Scientist: The target is the ribonuclease P protein component from Pelomicrobium: MTLTVRPHSLPKAARLRQPGEFRAVFESRRSFAGRYFQVFARRNGLGMARLGLVVSRKVAPRAVDRNYAKRIAREVFRQRRASLGAEDIVVRLKRAIPRAEGIAAQQELAALMERIAPCRAS

The starting nanobody, numbered sequentially along its chain, is: QVQLVESGGGLVQAGGSLRLSCAASGFLSNLILMAWYRQAPGKEREWVAAIFASNGSTRYADSVKGRFTISRDNAKNTVYLQMNSLKPEDTAVYYCNVLTMPGSDGVEDYWGQGTQVTVSA

Structure prediction before any mutation:
Amino acid sequence: MTLTVRPHSLPKAARLRQPGEFRAVFESRRSFAGRYFQVFARRNGLGMARLGLVVSRKVAPRAVDRNYAKRIAREVFRQRRASLGAEDIVVRLKRAIPRAEGIAAQQELAALMERIAPCRAS
Amino acid sequence: QVQLVESGGGLVQAGGSLRLSCAASGFLSNLILMAWYRQAPGKEREWVAAIFASNGSTRYADSVKGRFTISRDNAKNTVYLQMNSLKPEDTAVYYCNVLTMPGSDGVEDYWGQGTQVTVSA
């Protein structure tokens, strides 16, 4: 699946926007890591999944690269949002993603998010 | 712009102690946490300990629980790692990490340059 150019915003209700929300996810210590991303998760009481992003200037010095990584994370989250359940999820970028590697990064993140909901009923 | 400077590393015999410091310069807007990571040669960087700004809680990797203590001095924007009962397995470059949320849409993720800790048998 090739990353497409789409509107990058999520509804504000689906975003982590406060320091305390990020703190709660990191405190849980539930995480899974790949080559490009580390994903942290914590169950919430909201009946829906929410996304927070950590994309550092150290990892991706150029703004265009940071924005590209954010677009990938938002798109993968949007596609999987219903299957994730009531999870607060933080995606932390581990390295910049060259455009040629975008499909691999998207596939990695989808796999990491699948691990968050190991007892999913279909 | 935040800059982090670690200090306090060195060579110590097994069973010994070291205290690491990390001084943050610049403005720490909406601090989420301060943390220590370490990286041994040939291994991935691993989390060691964190202290959370909003409630002061601390968390530790299982490998260091009971031996390491993280603390901070809010007035100086400094985080410490007291390392007791050191083992050769603790040998690594130790990195300070700070997460802040200065804007509405993102977290800023800062890293220091690292300080070497070497524990001899």

Colleague: Every structure and outcome here is computed, so the comparisons reflect predictions rather than measured affinities.

Scientist: What does D105G do in the binder's CDR3 loop?

Colleague: Predicted affinity increases, and this becomes the working design. Neither aspartate nor glycine holds a steady contact with the target, so contacts don't explain the gain. Removing the side chain may let the loop settle more easily.

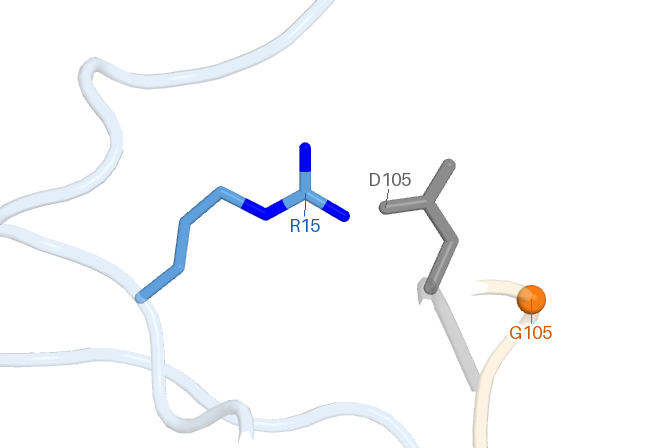
D105G near target Arg15, with the old side chain gray, the new residue orange and the target's residues blue. Here and below, any dashes link polar atoms that lie close in one sampled model; the text goes by what most predictions agree on, which may be fewer bonds.

Scientist: How does I32W/R59K/V107F fare on top of that?

Colleague: Predicted binding is much weaker, so the changes are dropped. In the working design, binder Ile32 rests against target Pro19, Phe22 and Arg23, binder Arg59 forms a salt bridge with target Glu27, and binder Val107 meets target Phe22 and Val54. The variant cannot be placed reliably. Two large aromatics may overfill the interface, but no single change can be blamed.

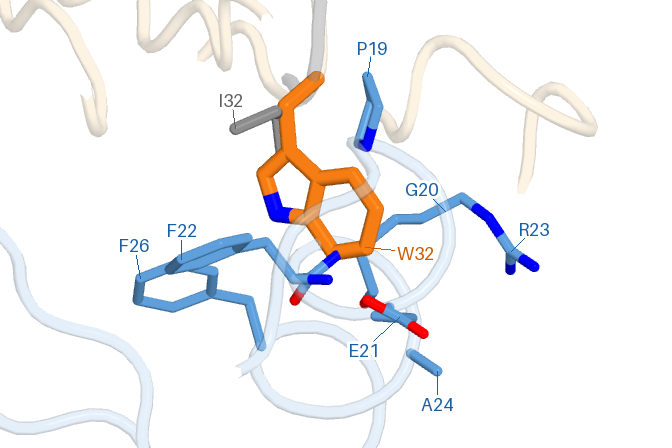
I32W laid onto the earlier design's pose, beside target Pro19, Phe22, Arg23 and Phe26.

Scientist: What about M101L/S104D/V107A/D109E, all in CDR3?

Colleague: The modelled interface improves, and all four join the working design. Binder Leu101 covers target Arg17, Gln18, Pro19 and Phe22 as methionine did. Position 104, which only grazed target Arg17, now makes a backbone hydrogen bond to target Arg15.

Binder Ala107 keeps valine's packing partners and adds backbone hydrogen bonds with target Leu53 and Val55. Binder Glu109 retains the salt bridge to target Arg92 and also pairs with the Val55 backbone. A smaller side chain at 107 plausibly lets CDR3 lie against this target strand, though the gain belongs to the group.

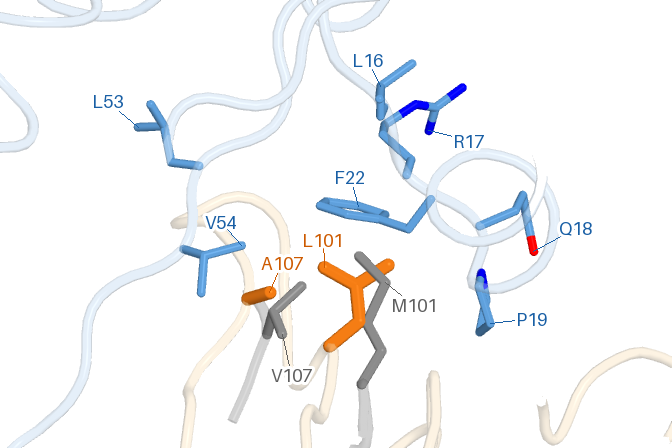
M101L and V107A with target Arg17, Pro19, Phe22, Leu53 and Val54.

Scientist: And F52Y/N55D/D104F/G105S?

Colleague: That brings a large predicted loss, and none is kept. Binder Tyr52 adds a hydrogen bond to target Glu27, binder Asp55 a salt bridge to target Arg23, and binder Phe104 packing against target Arg15, while binder Ser105 bonds as glycine did. However, binder Ser54 loses its hydrogen bond to Arg23, and binder Ser57 switches from Glu27 to Arg23. These contacts don't readily explain so large a drop.

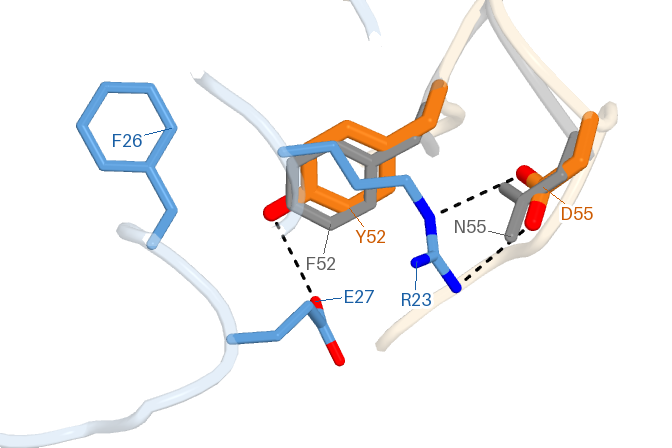
F52Y and N55D beside target Arg23, Phe26 and Glu27.

Scientist: What happens with S57D/L99M/G106L?

Colleague: This set is predicted to strengthen binding and is carried forward. Binder Leu106 packs against target Leu53, which glycine hardly reached, and neighboring Gly105 gains backbone pairing with target Leu16 and Leu53 while losing its bond to target Lys70. Binder Met99 keeps leucine's contacts with target Phe26 and Val54. Binder Asp57 trades a hydrogen bond with target Glu27 for a close approach of like charges. The closer CDR3 fit may outweigh that repulsion.

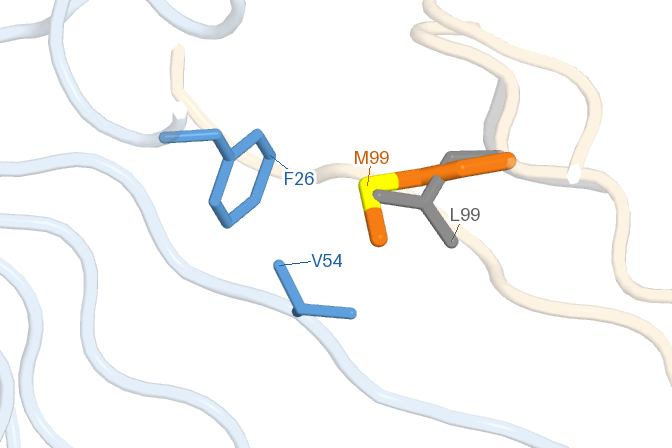
L99M with target Phe26 and Val54.

Scientist: What does R59H do alone?

Colleague: Predicted affinity is about the same, so arginine stays. Binder His59 replaces the salt bridge to target Glu27 with hydrogen bonds to target Glu27 and Arg29, suggesting that this CDR2 charge pair is replaceable.

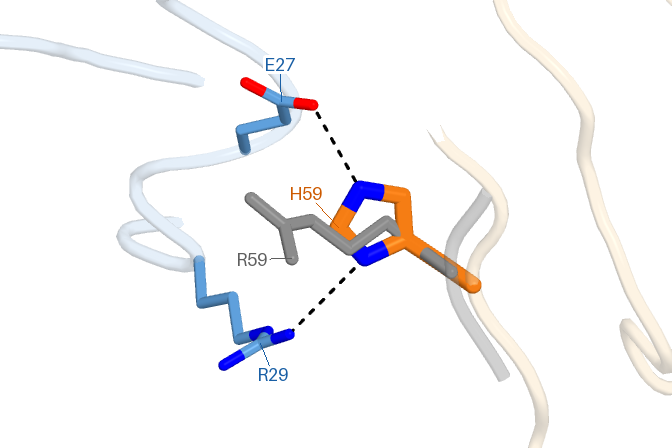
R59H beside target Glu27 and Arg29.

Scientist: How about R59K/G105Q/L106T/E108S?

Colleague: Predicted binding holds level, and the working design stands. Binder Lys59 touches target Glu27 without the salt bridge. Binder Gln105 preserves the backbone pairing and reaches target Arg15, Leu51 and Arg74. Binder Thr106 still meets target Leu53 and adds Lys70 and Arg74, while position 108 remains peripheral. In this combination, 105 and 106 accept polar side chains, but the extra contacts bring no net benefit.

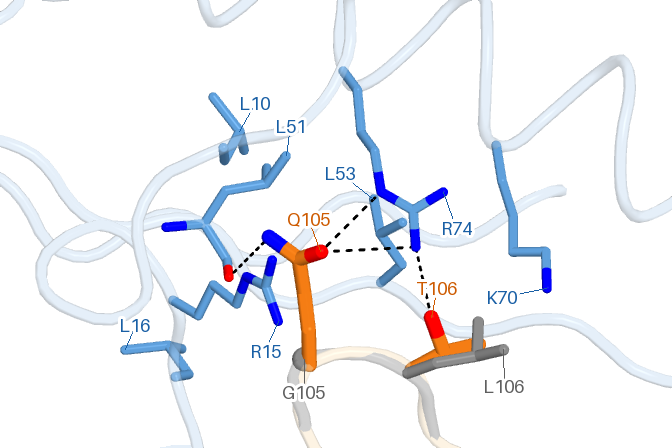
G105Q and L106T among target Arg15, Leu16, Leu51, Leu53, Lys70 and Arg74.

Scientist: Where does S54G/N55S/M99L/A107V land?

Colleague: Predicted affinity decreases sharply, and the design is set aside. Binder Gly54 and Ser55 give up the hydrogen bond and packing with target Arg23. Binder Leu99 keeps target Phe26 but loses Val54, and binder Val107 loses backbone pairing with target Leu53 and Val55. Both CDR2 and CDR3 are disturbed, so the cost may be shared.

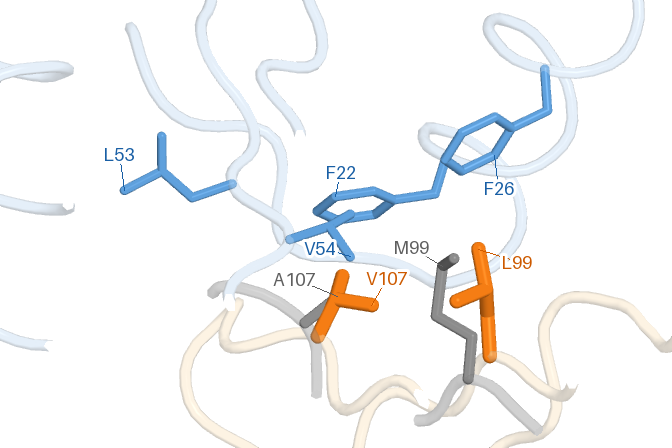
A107V and M99L with target Phe22, Phe26, Leu53 and Val54.

Scientist: And A107S by itself?

Colleague: It is predicted to weaken binding, so alanine remains. Binder Ser107 keeps the same packing and backbone bonds, so no lost contact accounts for this. Its hydroxyl may be costly to bury against the nonpolar target residues Phe22 and Val54.

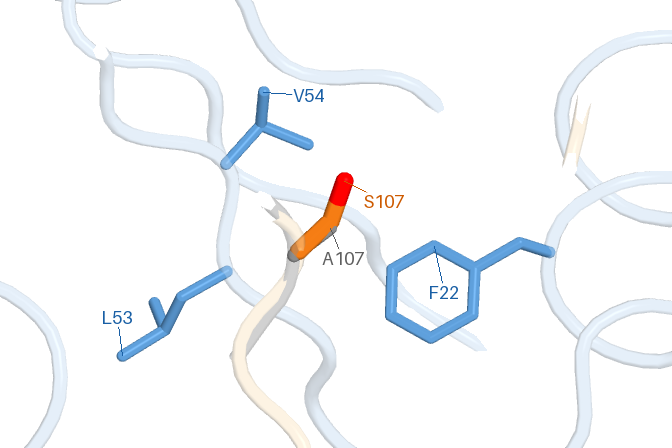
A107S beside target Phe22, Leu53 and Val54.

Scientist: What comes of N55W/D57K/A107V?

Colleague: The modelled interface deteriorates greatly, and nothing carries over. Binder Lys57 turns the repulsion with target Glu27 into a salt bridge, but binder Arg59 loses its own bridge there. Binder Trp55 finds no steady partner, and both it and Ser54 lose hold of target Arg23. Binder Val107 again lacks the strand pairing. One attractive charge pair evidently does not rescue this combination.

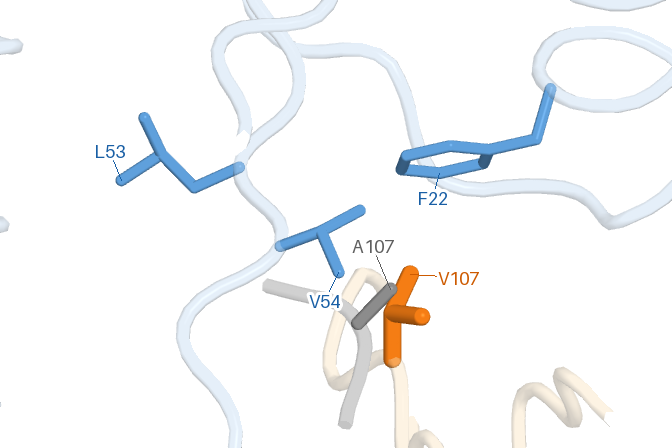
A107V with target Phe22, Leu53 and Val54.

Scientist: What if A107V is the only change?

Colleague: Predicted binding is weaker, and alanine is retained. Binder Val107 still packs against target Phe22 and Val54 and bonds to Leu53, but both it and binder Glu109 lose backbone bonds with target Val55. Binder Leu106 also slips off Leu53. This isolates a preference for alanine, probably because branched valine holds the loop away from the strand.

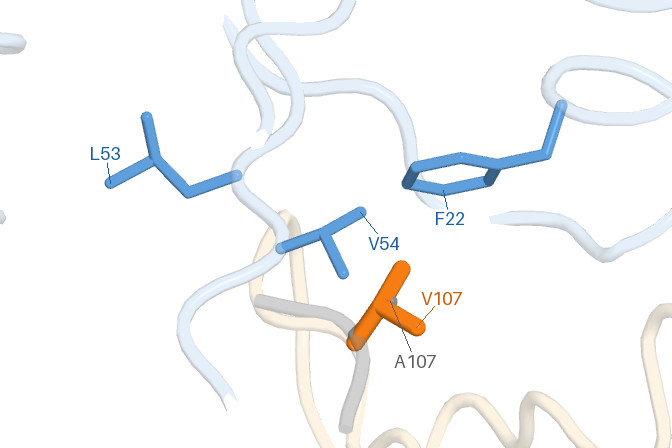
A107V as a single change, beside target Phe22, Leu53 and Val54.

Scientist: How does F52H compare?

Colleague: It gives a predicted loss and is not adopted. Binder Phe52 lies across Arg23, Phe26 and Glu27 on a target helix, whereas histidine reaches only Arg23. The smaller, more polar ring seems to cover that surface less well.

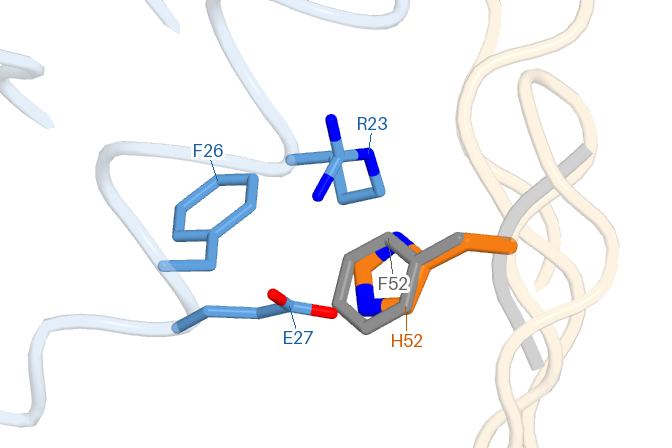
F52H with target Arg23, Phe26 and Glu27.

Scientist: What about F52L/R59N/G105S/A107V?

Colleague: Predicted affinity decreases steeply, leaving the working design as it is. The binder adopts a different pose. Its Leu52 now meets target Arg17 and Phe22, and its Asn59 meets Arg17 instead of Glu27. Binder Ser105 has no steady contact, and binder Val107 moves to target Phe26, so neither retains its backbone pairing. Altering the helix and strand contacts together may undermine the earlier arrangement.

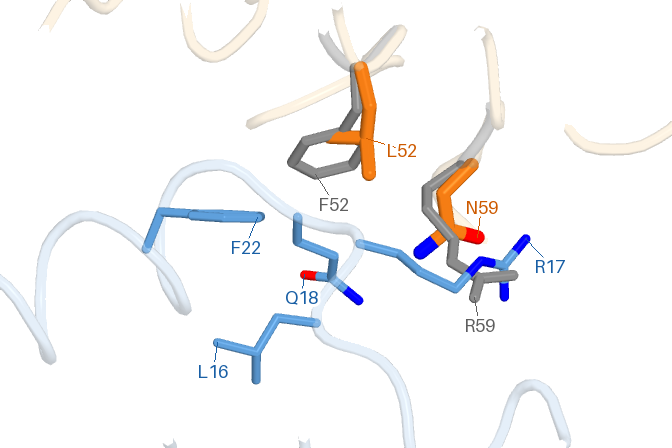
F52L and R59N near target Arg17 and Phe22, with the old binder laid onto the new pose.

Scientist: And F52L/L106M/E108Q?

Colleague: There is a large predicted loss, so these are discarded. Binder Leu52 touches only target Glu27, giving up Arg23 and Phe26, and binder Asn55 also leaves Arg23. Binder Met106 extends from target Leu53 to Val55 and Lys70, while position 108 still only brushes Val55. Reduced helix coverage is a likely contributor, though it isn't isolated.

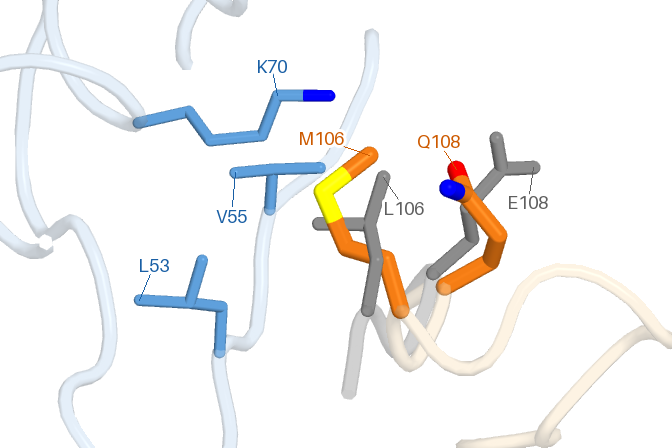
L106M and E108Q with target Leu53, Val55 and Lys70.

Scientist: What is the result of F52Y/S54Q/R59L?

Colleague: The modelled interface is about as good as before, and the working design is unchanged. Binder Tyr52 covers the same helix residues as phenylalanine. Binder Gln54 keeps the hydrogen bond to target Arg23 and adds packing with Gly20. Binder Leu59 rests against target Glu27 and Arg29 without a salt bridge, while binder Asp57 gains one with Arg23. Tyrosine is therefore tolerated at 52, at least in this company.

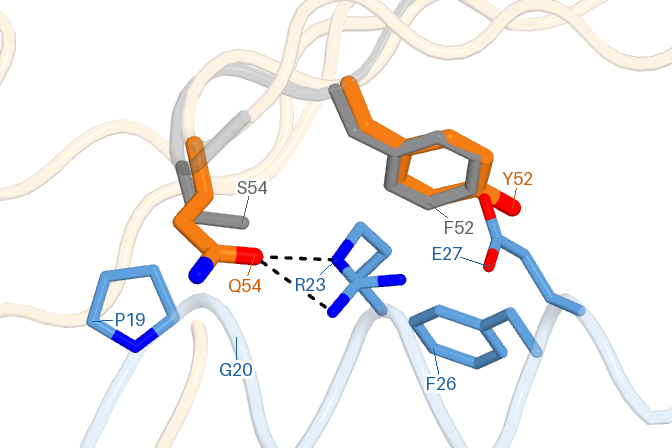
F52Y and S54Q beside target Gly20, Arg23, Phe26 and Glu27.

Scientist: How does N30K/L101W/A107M do?

Colleague: It is predicted to weaken binding severely and is dropped. No dependable binding arrangement emerges. In the working design, binder Asn30 touches target Pro19, and binder Leu101 and Ala107 both meet target Phe22. Enlarging both of the latter may crowd that spot, but there are no reliable new contacts to confirm it.

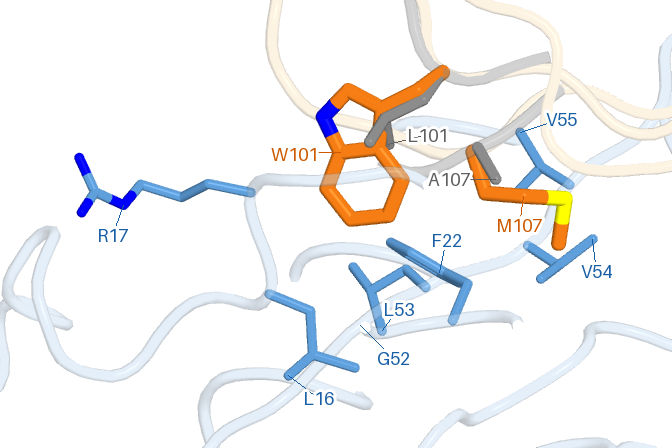
L101W and A107M laid onto the earlier design's pose, near target Arg17, Phe22, Leu53 and Val54.

Scientist: What follows from L33I/F52L/D104N?

Colleague: Predicted binding is far weaker, and none is retained. Binder Ile33 still meets target Phe26, but binder Leu52 again keeps only target Glu27. Binder Asn104 loses aspartate's contact with target Arg17, and binder Arg59 loses its salt bridge. New CDR1 contacts with the helix don't compensate. The pattern suggests that 52 favors a broad aromatic ring, although leucine appears there only alongside other changes.

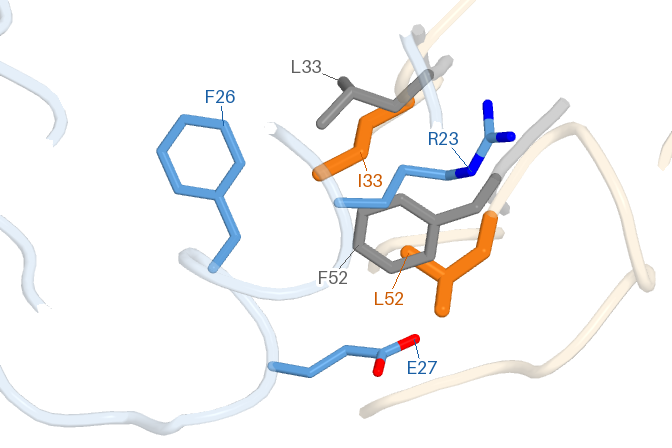
F52L and L33I with target Arg23, Phe26 and Glu27.

Scientist: And S54K?

Colleague: Predicted affinity decreases, so serine stays. Binder Ser54 hydrogen bonds to target Arg23, whereas lysine makes no lasting contact. Its positively charged tip cannot accept that bond and may be repelled by the arginine.

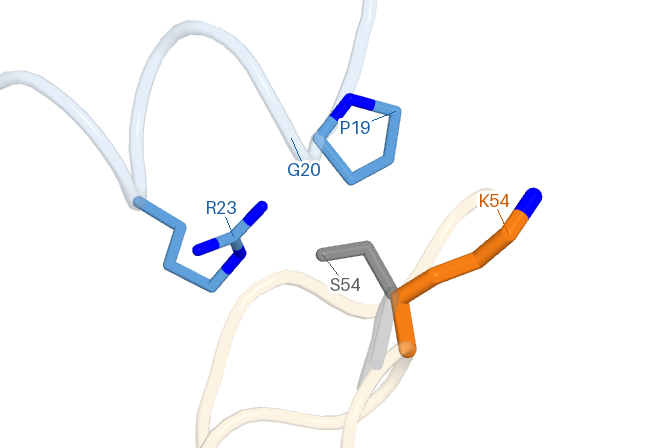
S54K near target Pro19, Gly20 and Arg23.

Scientist: Which design comes out best overall?

Colleague: The working design carrying S57D/L99M/M101L/S104D/D105G/G106L/V107A/D109E, whose predicted binding is far stronger than the starting nanobody's, with a confidently modelled interface. Its sequence is: QVQLVESGGGLVQAGGSLRLSCAASGFLSNLILMAWYRQAPGKEREWVAAIFASNGDTRYADSVKGRFTISRDNAKNTVYLQMNSLKPEDTAVYYCNVMTLPGDGLAEEYWGQGTQVTVSA

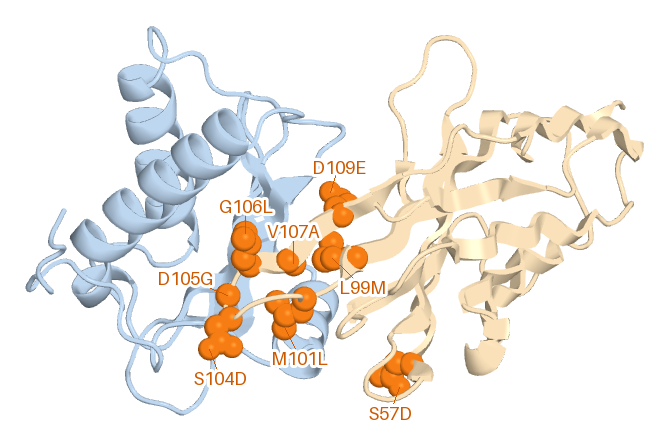
The whole final complex, with the target pale blue, the binder pale orange and side chains that differ from the start as orange spheres.

Scientist: So what does this target want from a binder?

Colleague: The predictions favor a CDR3 that pairs backbone to backbone with target Leu53 and Val55, through binder positions 105, 107 and 109. Position 107 does best small and nonpolar, with alanine ahead of both serine and valine. Around it, the best design uses hydrophobic Met99, Leu101 and Leu106 to cover target Phe22, Phe26, Leu53 and Val54, and acidic Glu109 to pair with target Arg92, though their separate contributions are unresolved.

On the target helix, the predictions favor phenylalanine, or possibly tyrosine, at binder 52, and a neutral hydrogen bond partner for target Arg23 at binder 54. Binder 59 is more forgiving, as are 105 and 106 in combination. They argue against lysine at 54, histidine and probably leucine at 52, and combinations that put bulky side chains at 32, 101 or 107 near target Phe22.